Antibody mutations at the interface with a Nocardia carrier domain protein

The target, a carrier domain-containing protein from Nocardia: MRDFELDDLSRLYRACEGADVDLTDKTLDEPFAELGLDSLATIELAERIQREWHVRIPMLLPNETVEILRTPRLALQYVNKLLAAAHEQQ

The starting antibody Fv: VH: EVQLVESGGGLVKPGGSLRLSCAASGFTFKDYAMHWVRQTPEKRLEWVATITARRGRTYFPDSVKGRFTISRDNAKNSLYLQMNSLRAEDTAVYYCARSHAPGSYRIFGYILVWGQGTTVTVSS VL: DIVMTQTPLSLSVTPGQPASISCKSSQRLDVSPGITLLNWYLQKPGQSPQLLIYYASNRASGVPDRFSGSGSGTDFTLKISRVEAEDVGVYYCMQTLRSKRTFGGGTKVEIK

Modelled complex:
Amino acid sequence: MRDFELDDLSRLYRACEGADVDLTDKTLDEPFAELGLDSLATIELAERIQREWHVRIPMLLPNETVEILRTPRLALQYVNKLLAAAHEQQ
Amino acid sequence: EVQLVESGGGLVKPGGSLRLSCAASGFTFKDYAMHWVRQTPEKRLEWVATITARRGRTYFPDSVKGRFTISRDNAKNSLYLQMNSLRAEDTAVYYCARSHAPGSYRIFGYILVWGQGTTVTVSS
Amino acid sequence: DIVMTQTPLSLSVTPGQPASISCKSSQRLDVSPGITLLNWYLQKPGQSPQLLIYYASNRASGVPDRFSGSGSGTDFTLKISRVEAEDVGVYYCMQTLRSKRTFGGGTKVEIK
């Protein structure tokens, strides 16, 4: 599986309700909440990534935050870590 | 100590305008999404406006969209609500409110800190 | 918009007796296992609202053990195991699933 890139994330983000910003290198560190996503839309983004890229993204913990979808940069980094780990298993 | 102090409430005629202010202290104001919530004379709570911390995105219910504007001045630790074309049903106590955290779960957040409220009465 | 319906509208309770408040949402609020985006607030007389319960069942800091939240999907309950005089006020549920936050209509709790 090739790397998860900004264009891939942008396409999945654009499918979410409230997504109205072009994701660029300048928005990589903006929280998705600043990019128009509410709670439901953020969870839908996670589910779309899991389905298309065959990765398992941990859900929120009661007293901890998985920072996977806080910003585009963190989402790219985390998904690529999961893809790299899956490769090593093979 | 986290504090939110509203001001600017008063009596105004229908069709009039009013600007509410909220002075924030005890936390890093620029990092938090901020809200206005109102309480009607019947004791119903109604969310009125939200502004995000960094890009300043705004959200409103249909009942006030186009009439109300929310803004913030991070240098002054202040939140504002500009209310135009006021109607009798806008009569309420208006609360300034802050989300529970500035962190990555802000979008799953809940309102934690409330101010004391400022009363707006719209009457002829 | 997500409509939040609370019952009863008011509740008169003998001190030391239990109380139960229902909140129903027009849409499911549990978005994944363990994540339920419903919160409870208490407004005591003459005060601003204060958080009691977040994510359906977690007590906020400083909230006594006699308060508990439960429920899933669209049906939620706030229970007070033994009502005390300081528990009087109006209780509200609120959803945070969408940016358009909505509150229940409130439940007034009184001591009789």

In the starting model, heavy-chain CDR-H2 lay against an acidic patch formed by target Asp20, Glu30 and Glu34. Light-chain CDR-L3 met target Glu17, Asp38 and Leu40, while CDR-H3 and CDR-L1 covered a more hydrophobic surface around target Thr42, Ile43, Met59 and Leu60. Numbering is sequential along each chain and follows no antibody scheme.

All structures and effects here were computed, and none was confirmed by experiment. Each mutant was built on and compared with the reference, meaning the best design up to that point.

Light-chain S99N replaced a CDR-L3 serine that only grazed target Asp38. The mutation was predicted to be beneficial and became part of the reference. Asn99 rested against Asp38 and hydrogen-bonded to it through its own backbone, suggesting a better seated loop. Heavy-chain Ser104 also came into contact with target Glu34.

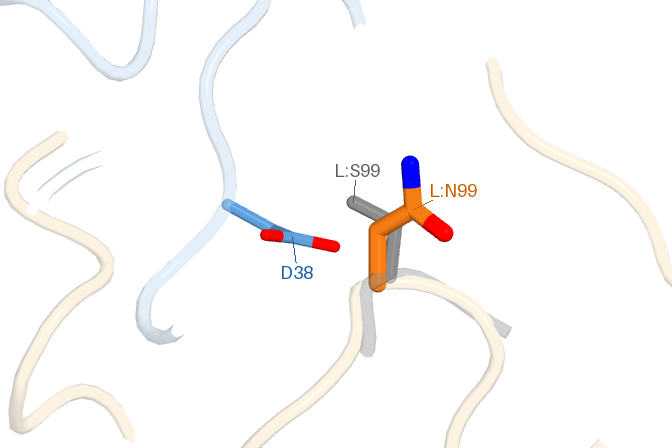
Light-chain S99N near target Asp38, with the old side chain in gray, the new one in orange and the target in blue. Only one of the repeated predictions is pictured each time, with dashes for its possible hydrogen bonds; the text goes by what most predictions agree on, which may be fewer bonds.

Heavy-chain R57K changed a CDR-H2 arginine that formed a salt bridge with target Asp20, hydrogen-bonded to the Glu34 backbone and lay against Glu34 and Gly36. Predicted binding was much weaker. The mutant could not be placed reliably on the target. Lysine keeps the positive charge, so the reach and hydrogen-bonding geometry of the guanidinium group probably mattered.

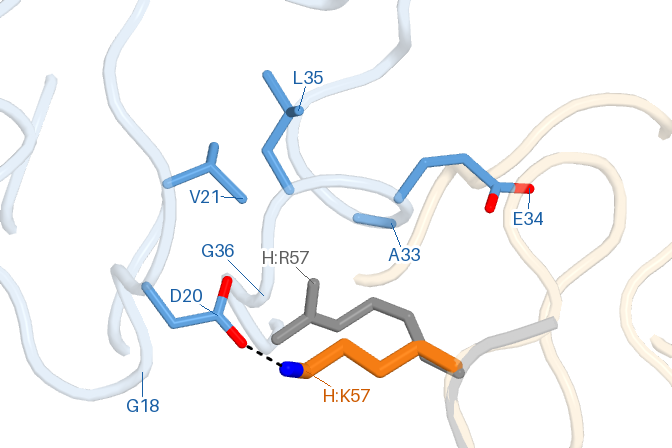
Heavy-chain R57K with target Asp20, Glu34 and Gly36.

In CDR-H3, heavy-chain S104R put a long, basic side chain in place of the serine touching target Glu34. This was predicted to be strongly deleterious. No dependable model of the complex emerged, so the cause was uncertain, but the bulk of arginine may have outweighed any attraction to the glutamate.

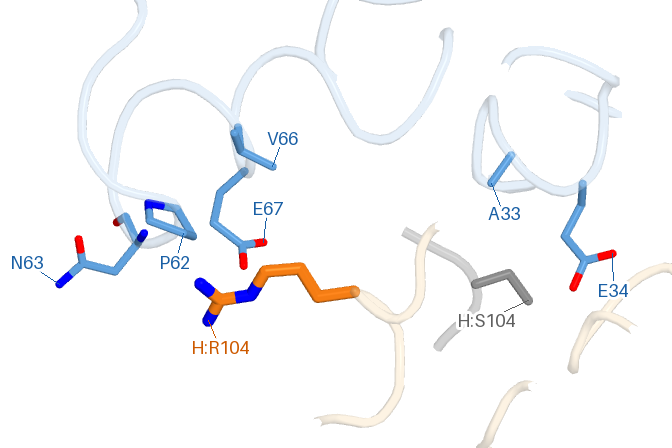
Heavy-chain S104R laid onto the reference pose, with target Glu34, Asn63, Val66 and Glu67.

Light-chain Leu97, which sat against target Leu40 and shared a backbone-to-backbone hydrogen bond with it, was swapped for its isomer in L97I. Predicted affinity decreased. Ile97 kept both interactions, but other contacts shifted, and the bond from the light-chain Thr96 backbone to target Ser39 was among the losses. Branching closer to the backbone may have disturbed CDR-L3.

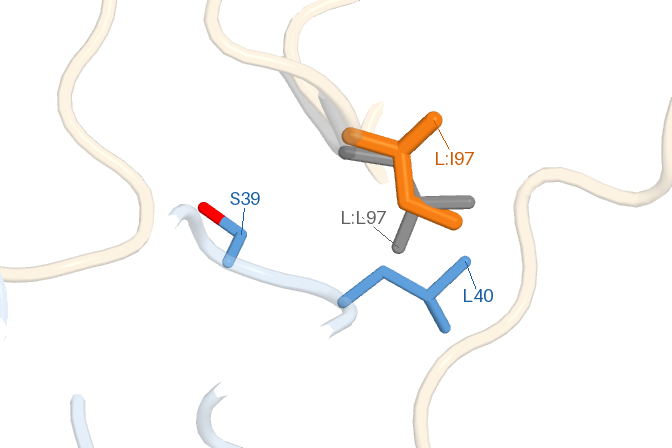
Light-chain L97I beside target Ser39 and Leu40.

Light-chain Y55I removed a CDR-L2 tyrosine that had no consistent contact with the target. It was expected to hurt binding. The isoleucine merely brushed target Leu61 and Pro62, and the contacts offered no explanation for the loss.

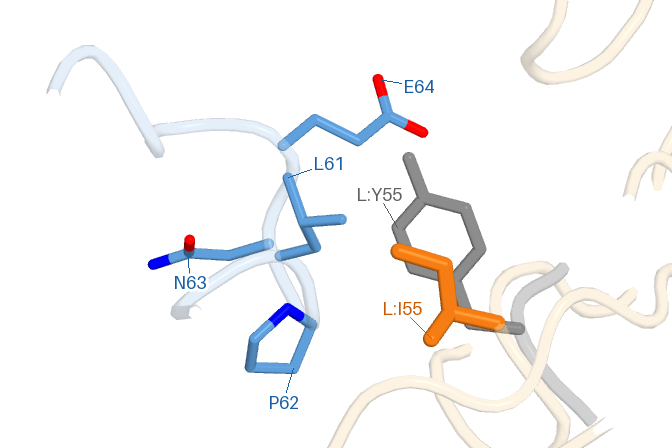
Light-chain Y55I with target Leu61, Pro62, Asn63 and Glu64.

Light-chain R98Y replaced the CDR-L3 arginine that formed salt bridges with target Glu17 and Asp38 and leaned on Asp38 and Leu40. Predicted affinity fell sharply, and the binding orientation became uncertain. Tyrosine can supply packing but no positive charge, so losing the partner of these acidic residues was the likely cause.

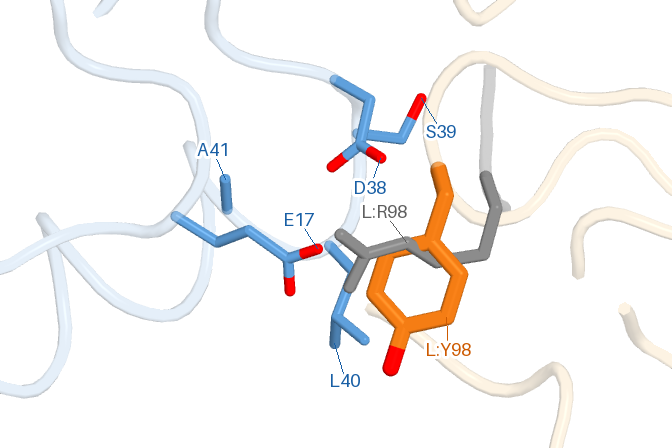
Light-chain R98Y laid onto the reference pose, with target Glu17, Asp38 and Leu40.

Heavy-chain S104D turned the serine beside target Glu34 into an acid. The mutation was predicted to be neutral, and the reference was unchanged. Asp104 still touched Glu34 despite their like charges, while a few contacts elsewhere came and went. Together with S104R, this suggested that size mattered more than charge complementarity here.

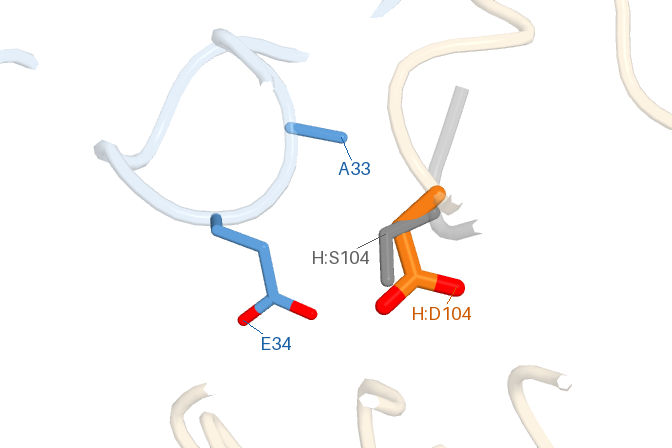
Heavy-chain S104D next to target Ala33 and Glu34.

Heavy-chain S99D altered a CDR-H3 serine that did not steadily engage the target. Predicted binding was stronger, and this mutant became the reference. Asp99 made no lasting contact either. Heavy-chain Arg55 picked up target Glu30, while heavy-chain Arg57 lost its bond to the target Glu34 backbone and Ser104 of the same chain lost touch with Glu34. These shifts did not explain the gain, though an indirect effect on loop shape was possible.

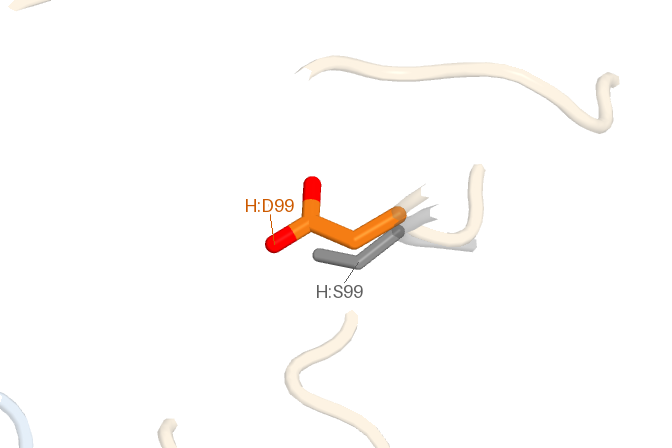
Heavy-chain S99D, with no target residue near enough to be drawn.

The next mutant combined heavy-chain R54Y with light-chain T36S. Arg54 had formed a salt bridge with target Glu30, lain against Pro31 and Glu34, and bonded to Glu34 through its backbone, whereas Thr36 had no regular target partner. Predicted affinity increased, and both mutations were carried forward. Tyr54 kept the packing and the backbone bond, and neighboring heavy-chain Arg55 took over the Glu30 salt bridge, also gaining target Val21 while losing Leu35. Ser36 stayed out of contact. An aromatic ring plausibly suited the proline surface, but neither mutation was tested alone.

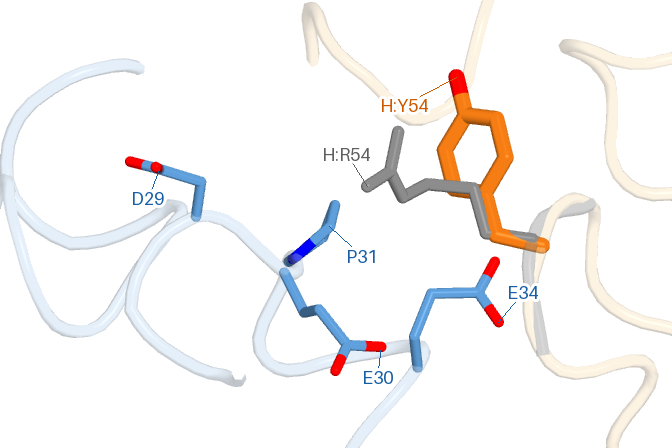
Heavy-chain R54Y with target Glu30, Pro31 and Glu34.

Heavy-chain R57I substituted a branched hydrophobic residue for the arginine, which in this reference held both target Asp20 and the Glu34 backbone. The mutation was expected to hurt badly. Ile57 scarcely reached target Glu34 and Gly36 and made neither polar interaction, which probably accounted for the drop.

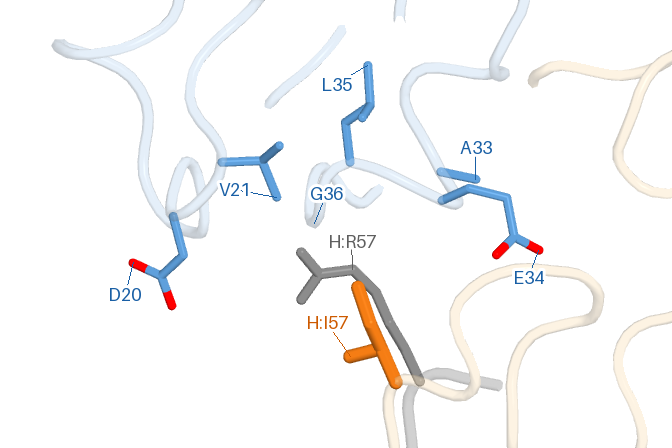
Heavy-chain R57I near target Asp20, Glu34 and Gly36.

Heavy-chain R57G removed that same side chain, the partner of target Asp20, altogether. Predicted binding was far weaker. Gly57 had no stable contact, and extra packing by heavy-chain Arg55 against target Glu30 and Leu35 did not compensate. With lysine, isoleucine and glycine all faring poorly, the position appeared to need arginine's combination of length, charge and hydrogen bonding.

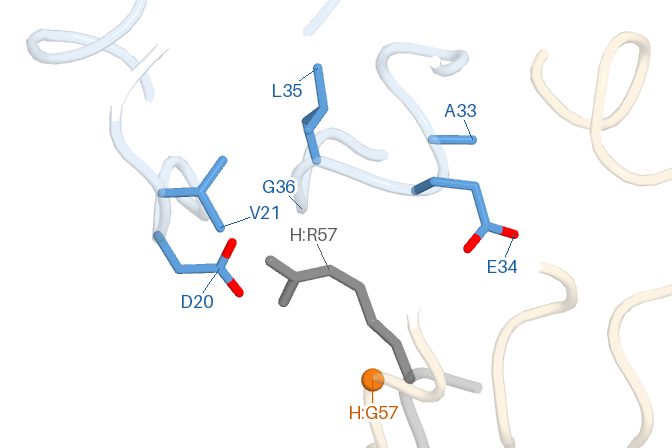
Heavy-chain R57G with target Asp20, Glu34, Leu35 and Gly36.

Heavy-chain I107F enlarged a CDR-H3 residue nestled among target Thr42, Val66, Leu69 and Arg70. It was predicted to be deleterious. Phe107 gained target Met59, lost Arg70 and kept the rest. The patch seemed to fit a compact aliphatic side chain better than a flat ring, although both are hydrophobic.

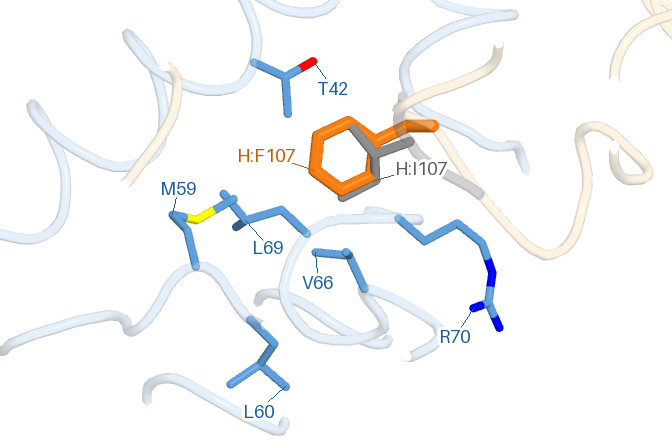
Heavy-chain I107F among target Thr42, Met59, Val66, Leu69 and Arg70.

Heavy-chain T52H replaced the CDR-H2 threonine that hydrogen-bonded to target Glu34. A large decrease in predicted affinity followed. His52 bonded to the backbone of target Ala33 instead and touched Ala33 and Glu34, while heavy-chain Arg55 and Arg57 both lost their packing against Glu34. The larger ring probably upset the way the loop closed around that glutamate.

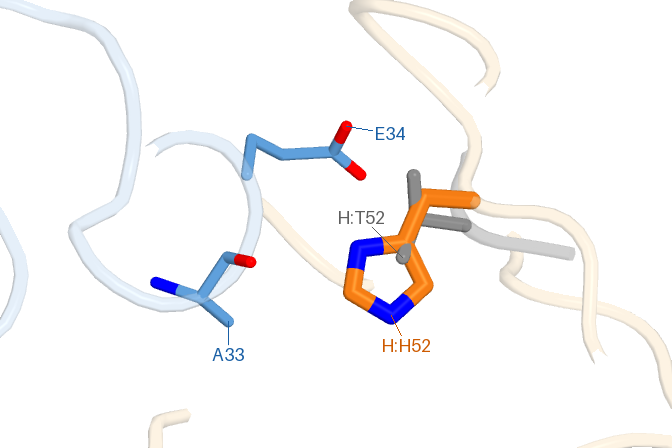
Heavy-chain T52H beside target Ala33 and Glu34.

Heavy-chain A53N and Y59I were made together in CDR-H2. Ala53 had bonded through its backbone to target Glu34, and Tyr59 had lightly touched target Ala33 and Gly36. The pair was predicted to be strongly deleterious. Asn53 retained the backbone bond, Ile59 fell out of steady contact, and some contacts appeared elsewhere. None of this explained so large a loss, and the blame could not be assigned to either mutation.

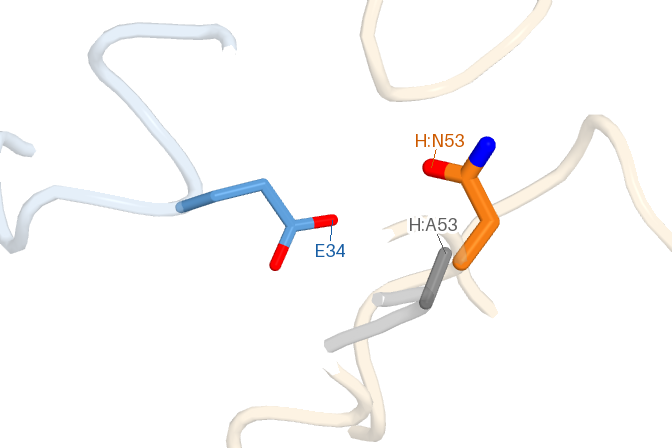
Heavy-chain A53N with target Glu34.

Heavy-chain A53Y and S104F introduced aromatic rings at positions whose backbones bonded to target Glu34 and, in this reference, Arg70, respectively. Predicted binding was weaker. Both bonds survived, and Tyr53 added packing against target Pro31 and Glu34. The contacts therefore gave no clear cause, although bulk at either small position might have strained its loop.

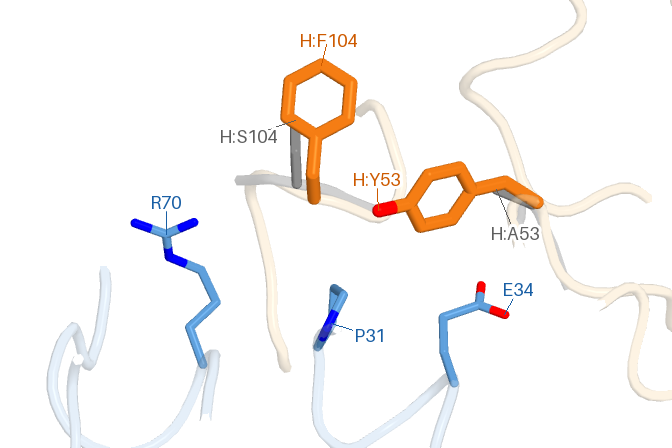
Heavy-chain A53Y and S104F with target Pro31, Glu34 and Arg70.

Heavy-chain I107P was paired with light-chain P33E. Ile107 had contacted target Thr42, Val66, Leu69 and Arg70, while light-chain Pro33 in CDR-L1 had no persistent partner. This mutant was expected to bind less well. Pro107 gained a backbone hydrogen bond to target Ser39 but kept only Thr42 as a packing partner, and Glu33 did not engage the target. Reduced hydrophobic coverage was a plausible reason, though the light-chain mutation may have contributed.

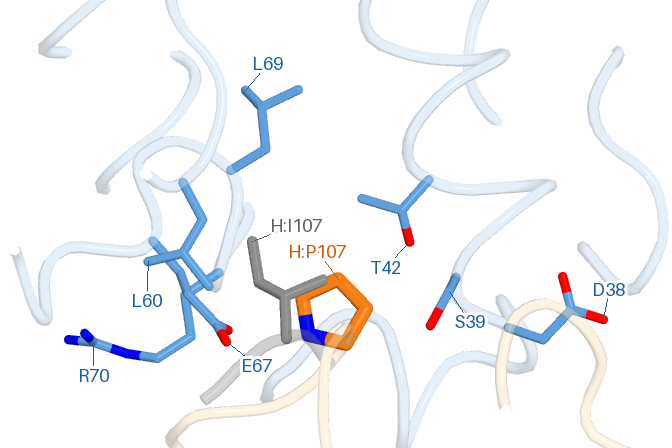
Heavy-chain I107P with target Ser39, Thr42, Leu69 and Arg70.

Heavy-chain T52R, at the threonine bonded to target Glu34, came with light-chain Y54H, at a framework position lacking steady target contact. Predicted affinity decreased greatly. Arg52 formed a salt bridge with Glu34, but the antibody shifted on the target, and heavy-chain Ala53 and Tyr54 lost their backbone bonds to that residue. Heavy-chain Tyr105 now reached target Pro31 and Glu67. Crowding at position 52 would agree with T52H, although this pair did not isolate it.

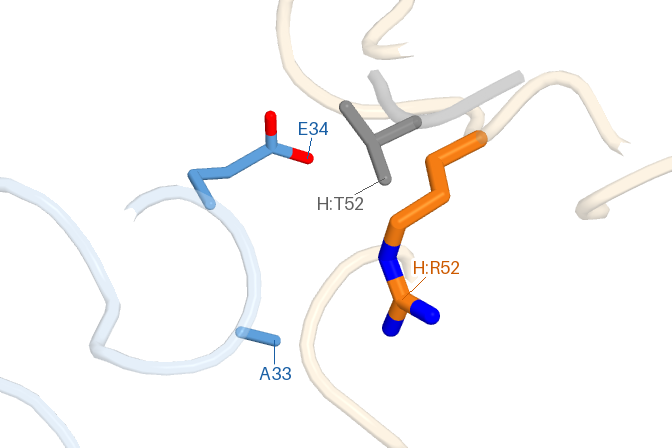
Heavy-chain T52R near target Ala33 and Glu34.

Heavy-chain R55L was combined with light-chain Y55V. The arginine had formed a salt bridge with target Glu30 and lain against Val21 and Glu34, while the tyrosine made no consistent contact. Together they were expected to hurt substantially. Leu55 kept the backbone bond to Glu34 and touched target Glu30, Glu34 and Leu35, but the salt bridge was gone, and heavy-chain Ile107 lost target Thr42, Leu69 and Arg70. Both mutations may have played a part, since replacing light-chain Tyr55 alone had also been unfavorable.

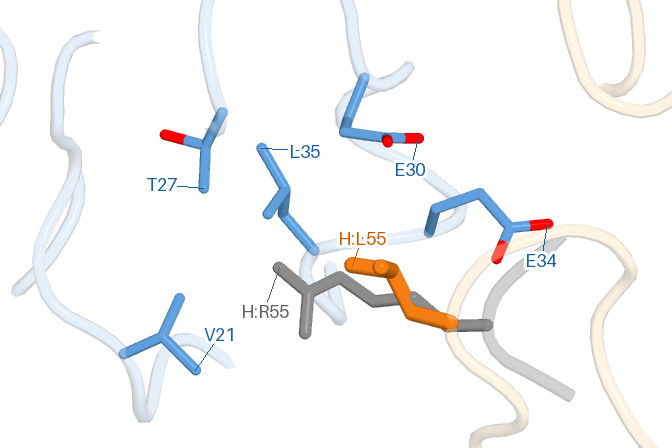
Heavy-chain R55L with target Val21, Glu30, Glu34 and Leu35.

The best design overall carried heavy-chain R54Y and S99D with light-chain T36S and S99N, and its predicted binding was much stronger than that of the starting antibody, with a confidently modelled interface.

Its sequence: VH: EVQLVESGGGLVKPGGSLRLSCAASGFTFKDYAMHWVRQTPEKRLEWVATITAYRGRTYFPDSVKGRFTISRDNAKNSLYLQMNSLRAEDTAVYYCARDHAPGSYRIFGYILVWGQGTTVTVSS VL: DIVMTQTPLSLSVTPGQPASISCKSSQRLDVSPGISLLNWYLQKPGQSPQLLIYYASNRASGVPDRFSGSGSGTDFTLKISRVEAEDVGVYYCMQTLRNKRTFGGGTKVEIK

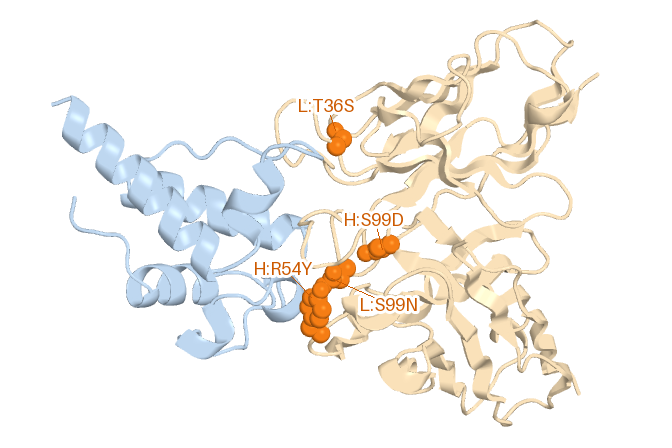
The whole final complex, with the target in pale blue, the antibody in pale orange and the side chains that differ from the start as orange spheres.

Against this target, the predictions favored a CDR-H2 fitted closely around target Glu34, with a small hydrogen-bonding threonine at heavy-chain 52 and backbone bonds from positions 53 to 55. They favored arginines opposite the acidic residues: heavy-chain Arg57 for target Asp20, light-chain Arg98 for target Glu17 and Asp38, and, on less direct evidence, heavy-chain Arg55 for target Glu30. Heavy-chain 54 could be aromatic. In light-chain CDR-L3, Leu97 suited target Leu40 and Asn99 suited target Asp38.

The more hydrophobic surface was best matched by isoleucine at heavy-chain 107, with heavy-chain Phe108 and light-chain Val31 and Ile35 covering target Ile43, Leu60 and Leu61. Heavy-chain Asp99 and light-chain Tyr55 were preferred despite making no steady contact. The predictions argued against replacing heavy-chain Arg57, even with lysine, removing the charge at light-chain 98, or enlarging heavy-chain 52, and more tentatively against bulk at heavy-chain 53 and 104.